The target is a toxin from a Flavobacteriales bacterium.

Target sequence: MRLIVSRAAADDLEGIWLYTVEHWSVEQADRYVRLILDAFDRIKRDPGAGKTFGHVRLGYLGLKAGSHVVFYRPDHTDRTIEIIRVLHGRMDPESRLKP

Starting minibinder sequence: MSPTELLIVARAARKDGTGLELVFLTAPRPSDDDEEEYARKVLRENGYNVDDTTPVEVLEVKEQ

Co-folded model of the target and the binder:
Amino acid sequence: MRLIVSRAAADDLEGIWLYTVEHWSVEQADRYVRLILDAFDRIKRDPGAGKTFGHVRLGYLGLKAGSHVVFYRPDHTDRTIEIIRVLHGRMDPESRLKP
Amino acid sequence: MSPTELLIVARAARKDGTGLELVFLTAPRPSDDDEEEYARKVLRENGYNVDDTTPVEVLEVKEQ
């Protein structure tokens, strides 16, 4: 399936790198961002890898990547997977994933 | 179908020899070019020192 990243998710990824550089190191930030990118590859190979999350949004899945969750939506009609957001596990996904 | 562009992610040093960093750039999708080769060209045009062996990650991103 074709993997497409939302602008919000692209911004999330860059923000995660910047935050991690500020609090740890460039090397640790690069490894952590790589871990998240590996999760994108896993989602592309296995769109069912994530878990549904209750009342947030039907059709959305979340796959844990370190301290973050990659929120995504497979669309089998279009044969695409959209990466919606990459949010820290302590964030409220309901407020962040509203249309 | 919504138009898309590329997000290019690579670890590269600037041509002035300062340290390595993870670079995030967006660029228009090429019509017929190899995406990795195109990504390296965009990085070089933006002042980064990359060669044919520099690892690059290329992601498709929604426009606007």

All structures and binding effects described here are computed predictions, not laboratory measurements.

## Mutant 1

If E21Q/E57D/K62A were built, would it outbind the starting design?

Result: Most likely yes, the prediction says. Binder Asp57 trades packing on target Leu37 for a salt bridge with Arg34. Binder Ala62 gives up lysine's bridge to target Glu82 but escapes the like charge of Arg73, and keeps its backbone hydrogen bond with Val5. Binder Gln21 still rests on target Trp17. No single mutation can be credited, and all three carry forward in the new incumbent.

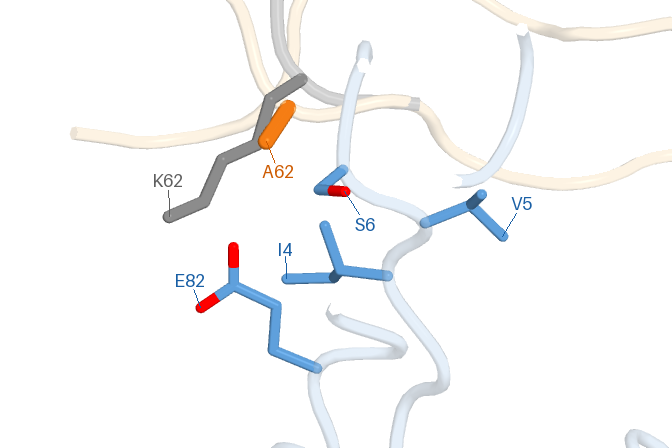
K62A beside target Ile4, Val5, Ser6 and Glu82, with the old side chain gray, the new one orange and the target's residues blue. Dashes in these pictures mark polar contacts in a single prediction; a bond that most other predictions lack is treated as absent in the text.

## Mutant 2

Should we expect L22W/E60F to boost binding?

Result: No, expect a steep decline. Binder Trp22 extends its packing to target Leu37, but binder Phe60 cannot replace glutamate's salt bridge with target Arg2. Binder Phe24 also slips off target Leu13, perhaps because the bulky tryptophan disturbs its neighbours.

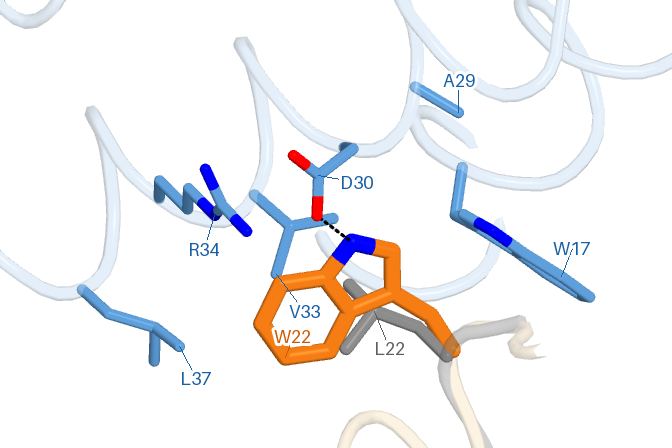
L22W with target Trp17, Asp30, Val33 and Leu37.

## Mutant 3

Is predicted binding tighter or looser after R11N/Q21F/L22H?

Result: Much looser. On the binder's first strand, Arg11 formed a salt bridge with target Asp30, which the shorter, neutral asparagine only grazes. On its second strand, Phe21 finds no stable contact, and His22 loses leucine's hydrophobic contact with target Val33.

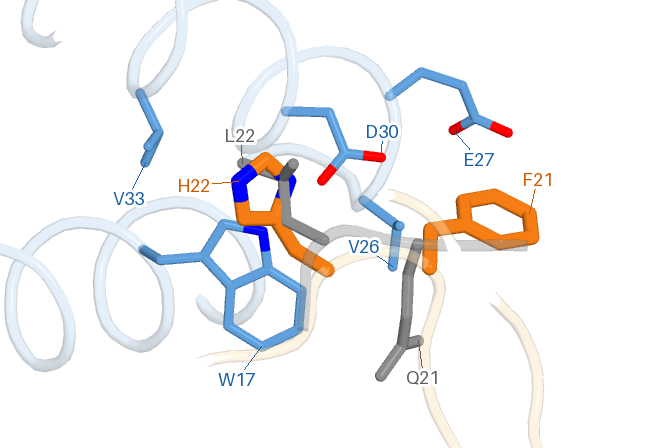
L22H and Q21F near target Trp17, Val26, Asp30 and Val33.

## Mutant 4

What does L7Q/L22I/E60R do to predicted affinity?

Result: It leaves it about unchanged, so the incumbent stays. Binder Ile22 preserves leucine's contacts with target Trp17, Asp30 and Val33. Binder Gln7 adds a hydrogen bond to the backbone of target Ala10, while binder Arg60 turns the salt bridge with target Arg2 into a like-charge pairing. Gains and losses may cancel.

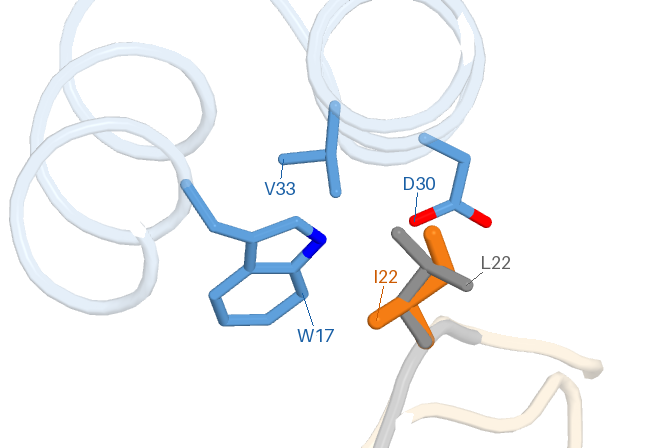
L22I against target Trp17, Asp30 and Val33.

## Mutant 5

With L7R/R29K, is modelled binding tightened or loosened?

Result: Tightened, by the look of it. Binder Leu7 merely packed on target Ala10. Arginine keeps that contact, hydrogen-bonds to the Ala10 backbone and forms salt bridges with Asp11 and Glu14 on the same helix, which plausibly outweighs the nearby positive charge of target Arg7. Binder Lys29, like the arginine it replaces, sits near target Arg2. Position 7 is the likelier cause, though it is not tested alone. Both mutations join the incumbent.

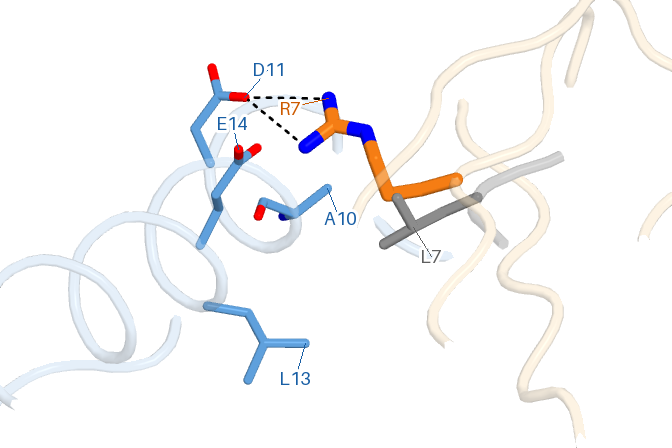
L7R with target Ala10, Asp11 and Glu14.

## Mutant 6

Is E5H/L20V/L22F a predicted gain or loss for binding?

Result: Seemingly a heavy loss. Target Arg7 loses its salt bridges with both binder position 5 and binder Glu63. Binder Phe22 packs where leucine did but lacks the backbone hydrogen bond to target Asp30, and neighbouring Gln21 leaves target Trp17 and Val26. Binder Val20 gives up only a faint contact with Asp30.

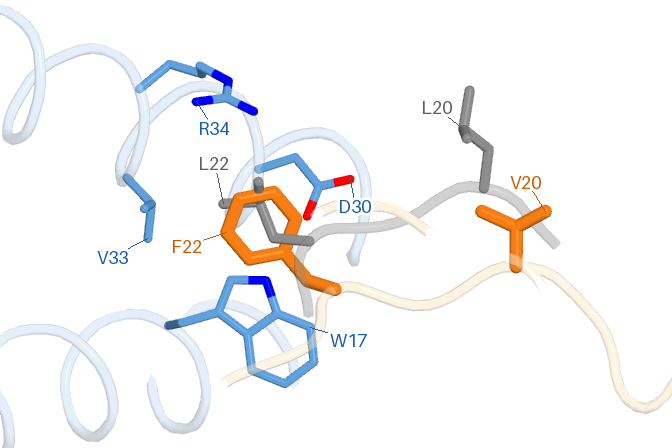
L22F and L20V near target Trp17, Asp30 and Val33.

## Mutant 7

Would E5D/L22Q, if made, beat the incumbent?

Result: Probably not; it is predicted to fall far short. Binder Asp5 maintains the salt bridge with target Arg7, so suspicion falls on binder Gln22. This polar residue retains target Trp17 but loses Asp30 and Val33, and binder Gln21 again comes away. The site appears to want hydrophobic packing.

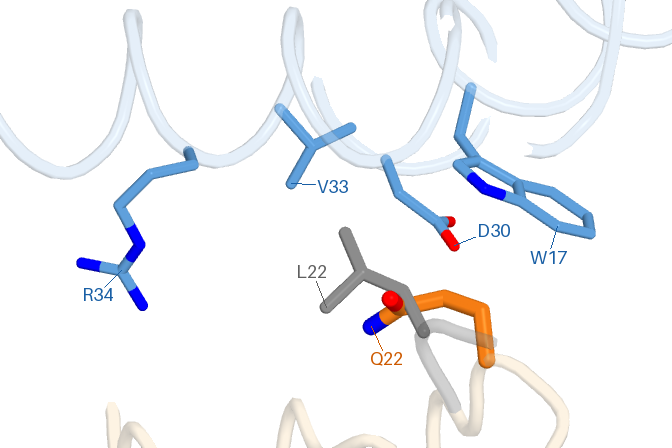
L22Q beside target Trp17, Asp30 and Val33.

## Mutant 8

Is L22Y/E36D/A62F expected to improve binding?

Result: Yes, a boost is likely. Binder Tyr22 keeps leucine's contacts and reaches target Leu37 too. At binder position 62, alanine offered only backbone hydrogen bonds to target Val5 and Arg7. Phenylalanine retains them and lays its ring over Ile4, Val5, Ser6 and Glu82 on the target's strands. Asp36, in the binder's helix, has no lasting target contact. Either ring, or both, may supply the gain by burying more surface. All three mutations carry forward.

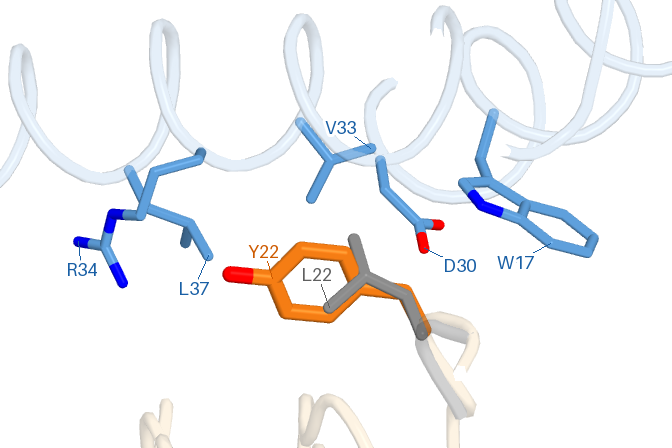
L22Y with target Trp17, Asp30, Val33 and Leu37.

## Mutant 9

Tighter or looser modelled binding after F24V/E63R?

Result: Far looser, and the complex cannot be placed reliably, so the new contacts are unknown. In the incumbent, binder Phe24 covers target Leu13, Glu14, Trp17 and Val33, and binder Glu63 pairs with target Arg7. Valine is probably too small for that patch, and arginine might repel Arg7.

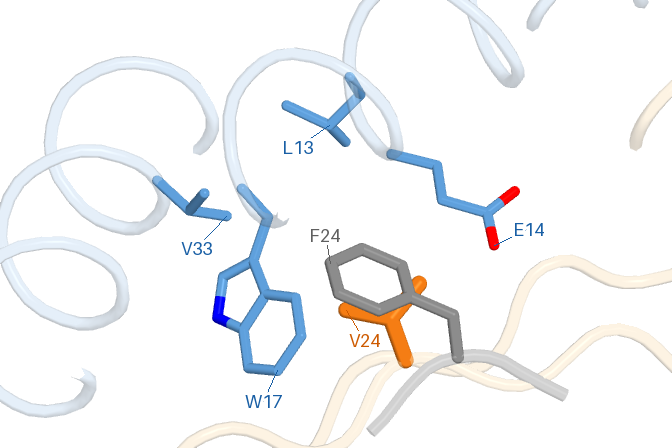
F24V with target Leu13, Glu14, Trp17 and Val33.

## Mutant 10

How does Y22K/F24Y change predicted affinity?

Result: It lowers it sharply. Binder Lys22 gains a salt bridge with target Asp30, but approaches positive Arg34 and abandons Val33 and Leu37. Binder Tyr24 loses target Leu13 and Val33, perhaps because its hydroxyl suits those nonpolar neighbours poorly. The new bridge seems a poor trade for the packing.

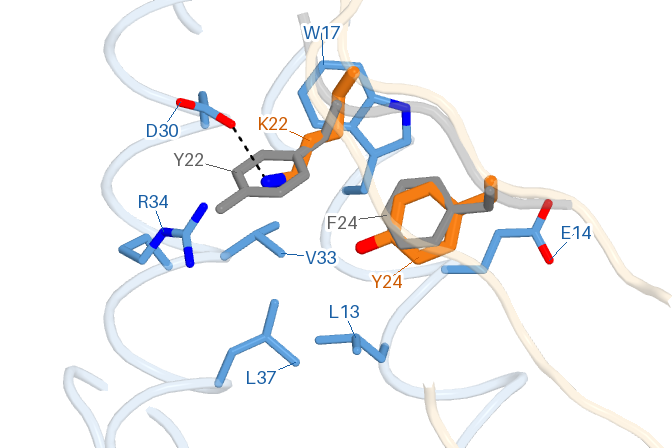
Y22K and F24Y near target Leu13, Trp17, Asp30, Val33 and Arg34.

## Mutant 11

Does F62I/E63M/Q64N tighten or loosen binding in the prediction?

Result: It appears to loosen it. The binder's tail loses contact at each changed position. Its Ile62 packs only on target Ile4 and drops the backbone hydrogen bond with Arg7. Its Met63 touches target Arg7 without a salt bridge, and its shorter Asn64 no longer reaches target Ile84.

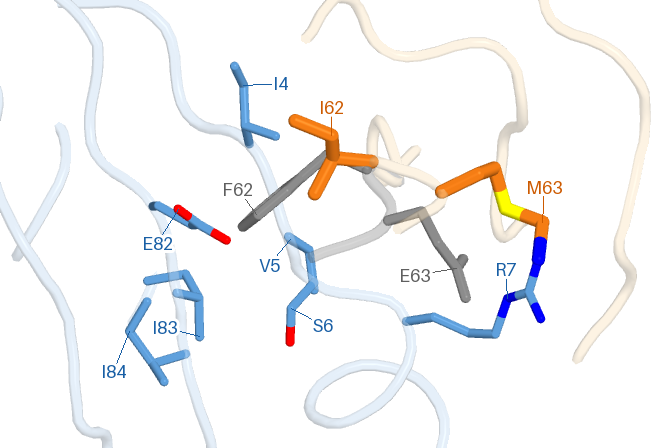
F62I and E63M with target Ile4, Ser6, Arg7 and Glu82.

## Mutant 12

Would V9F/Q21H/F24I be a gain or a loss for computed binding?

Result: Seemingly a large loss. Binder Phe9 packs on target Leu13, Val33 and Leu37, where valine made little contact. However, binder Ile24 lets go of Leu13 and Val33, His21 leaves target Trp17, and Tyr22 leaves Leu37. The new ring may be displacing other binder contacts rather than adding to them.

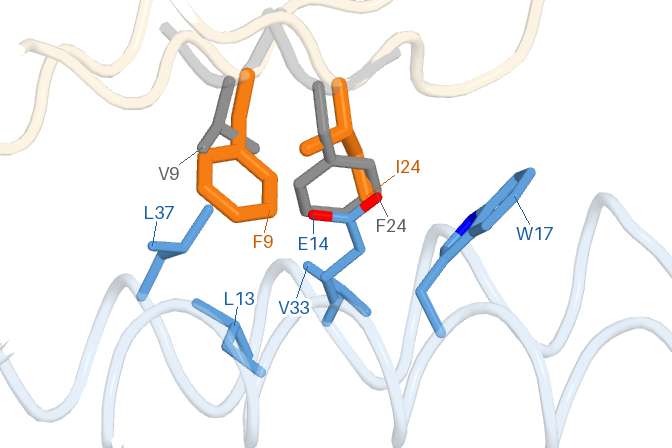
F24I and V9F against target Leu13, Trp17, Val33 and Leu37.

## Mutant 13

Supposing L20G/L59F/E63F were built, would it bind better than the incumbent?

Result: Probably not; the prediction has it falling short. Binder Phe59 adds target Leu3 and Leu37 to leucine's contacts with Val5 and Phe40. Yet binder Phe63 forfeits the salt bridge with target Arg7, and binder Pro3 comes off target Arg2 and Ile4. Binder Gly20, like leucine, only brushes target Asp30. Broader packing at 59 apparently fails to compensate.

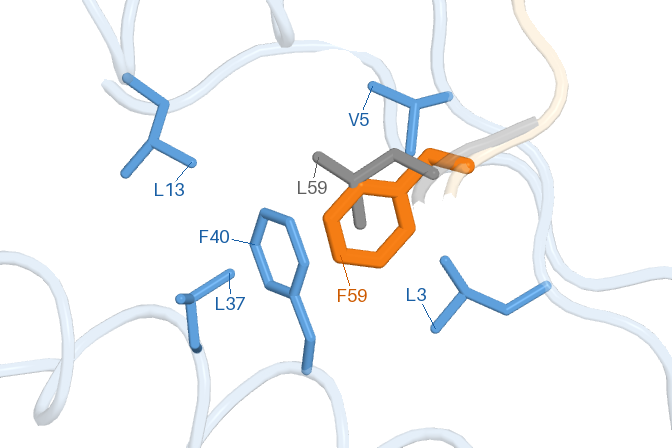
L59F among target Leu3, Val5, Leu37 and Phe40.

## Mutant 14

Should R11D/D57I/E60R be expected to strengthen binding?

Result: No, expect a decline. Binder Asp11 now faces target Asp30, and binder Arg60 faces target Arg2, turning attractions into repulsions. Binder Ile57 avoids the like charge of target Asp41 but gives up the bridge to Arg34. Since E60R was tolerated in mutant 4, it may not be the main cause.

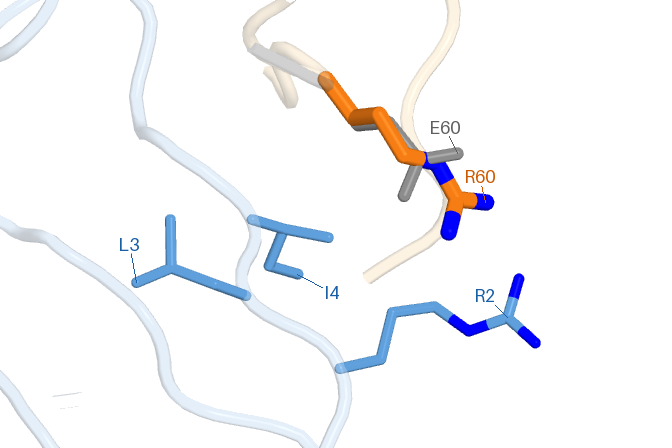
E60R beside target Arg2, Leu3 and Ile4.

## Mutant 15

After Y22F/E60Q/F62R, is predicted binding tighter or looser?

Result: Much looser. Binder Arg62 gains a salt bridge with target Glu82, but nears Arg73 and loses the ring's packing on Val5, Ser6 and Glu82. Binder Gln60 holds target Arg2 by a hydrogen bond instead of a salt bridge. Binder Phe22 keeps tyrosine's contacts and adds target Arg34, so the contacts reveal no cost of removing the hydroxyl.

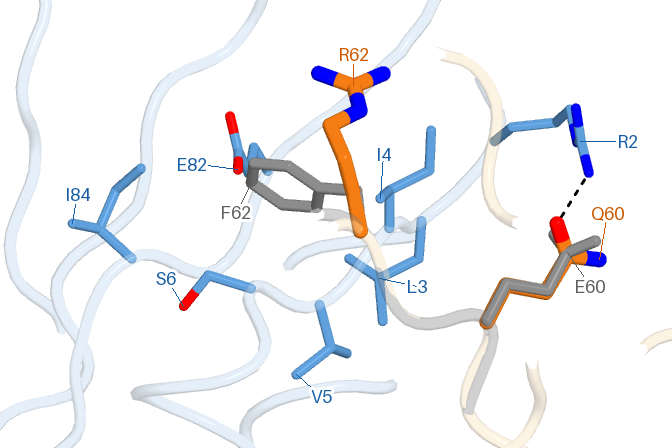
F62R and E60Q with target Arg2, Ile4, Val5, Ser6 and Glu82.

## Mutant 16

What happens to computed affinity with E5L/Q21E/F24M?

Result: It drops. Binder Leu5 cannot form glutamate's salt bridge with target Arg7, and binder Glu21 loses target Trp17. Flexible Met24 preserves much of the binder ring's packing but misses target Val33. Binder Tyr22 also loses Val33, Leu37 and its backbone hydrogen bond to Asp30, suggesting that these strand neighbours depend on one another.

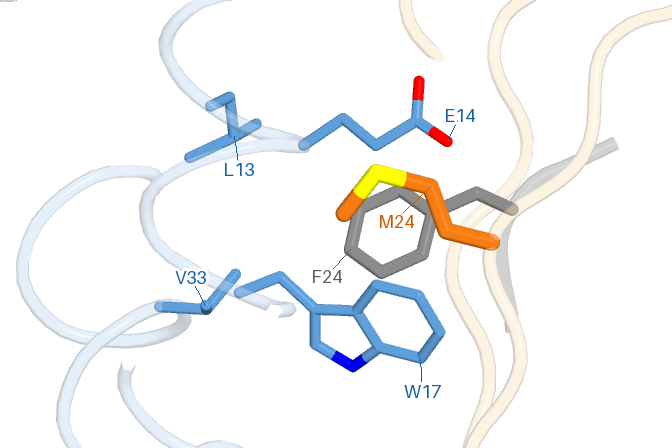
F24M against target Leu13, Glu14, Trp17 and Val33.

## Mutant 17

With E5R/R7E/E60N, is the modelled grip tightened or loosened?

Result: Loosened, it seems. The swapped charges each meet their own kind: binder Arg5 lies near target Arg7, and binder Glu7 near target Glu14, with the bridges to Asp11 and Glu14 gone. Binder Asn60 keeps its backbone hydrogen bond with target Val5 but no longer pairs with Arg2.

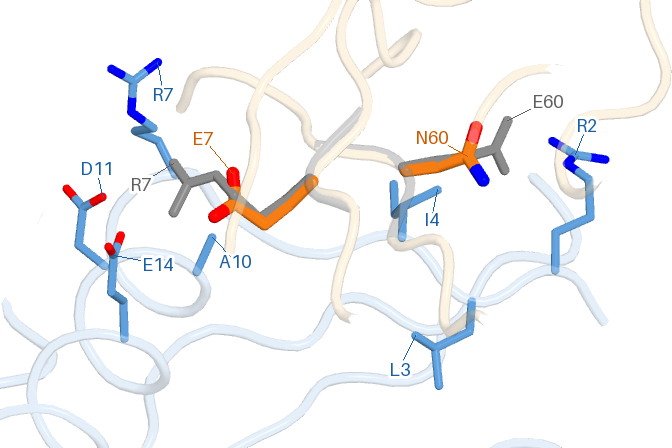
R7E and E60N with target Arg2, Asp11 and Glu14.

## Mutant 18

Does the prediction make R7Y/Y22W/F24H a gain or a loss?

Result: Seemingly a severe loss. Binder Tyr7 trades its salt bridges for packing on target Leu13 and a hydrogen bond to the Glu14 backbone. Binder Trp22 and Gln21 both lose target Trp17, while the smaller, more polar His24 keeps only that residue. Rings alone evidently do not guarantee a fit.

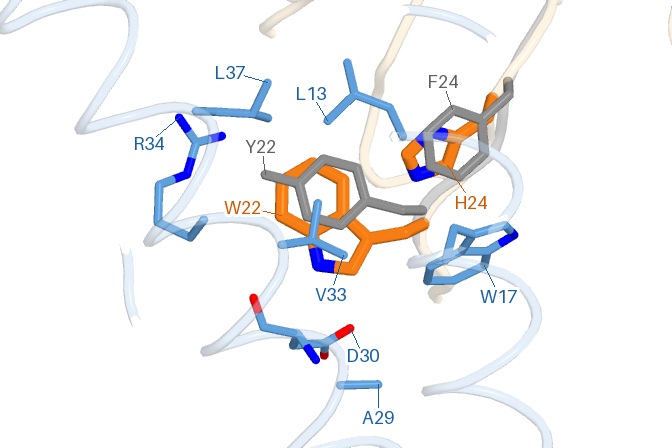
Y22W and F24H near target Leu13, Trp17, Asp30, Val33 and Leu37.

## The final design

Mutant 8 is the best overall, with a confidently modelled interface and far better predicted binding than the start. It carries L7R/E21Q/L22Y/R29K/E36D/E57D/K62F.

Final sequence: MSPTELRIVARAARKDGTGLQYVFLTAPKPSDDDEDEYARKVLRENGYNVDDTTPVDVLEVFEQ

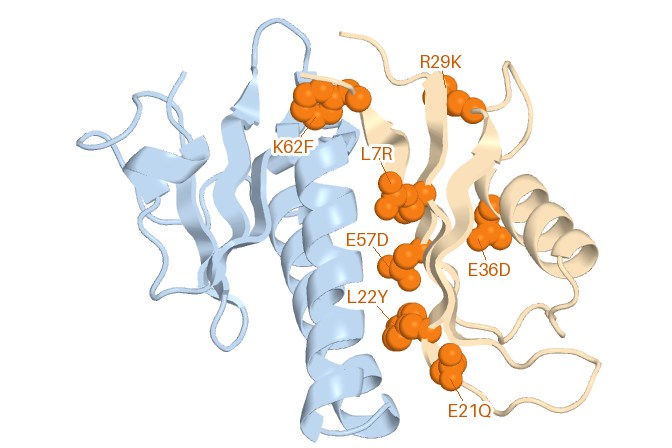
The whole final complex, with the target pale blue, the binder pale orange and side chains that differ from the start as orange spheres.

## What this target wants

Because mutations came in groups, each preference is an inference. On the target's helices, the predictions favor hydrophobic cover for Leu13, Trp17, Val33 and Leu37, supplied by binder Tyr22 and Phe24, with Gln21 alongside. Leucine and isoleucine also serve at 22, whereas mutants with tryptophan, phenylalanine, histidine, glutamine or lysine there fare poorly. Every mutant replacing Phe24 ranks lower.

Along the target's strands, they favor backbone hydrogen bonds from binder positions 60 and 62, leucine at 59 against target Val5 and Phe40, and phenylalanine at 62 over target Ile4, Ser6 and Glu82.

Around these patches, they favor complementary charges: binder arginines at 7, for target Asp11 and Glu14, and at 11, for Asp30; acidic residues at 5 and 63, for target Arg7; aspartate at 57, for Arg34; and, less strictly, glutamate at 60, for Arg2. They generally disfavor reversing these charges, trading hydrophobic packing for a salt bridge, or adding bulk that costs neighbouring contacts.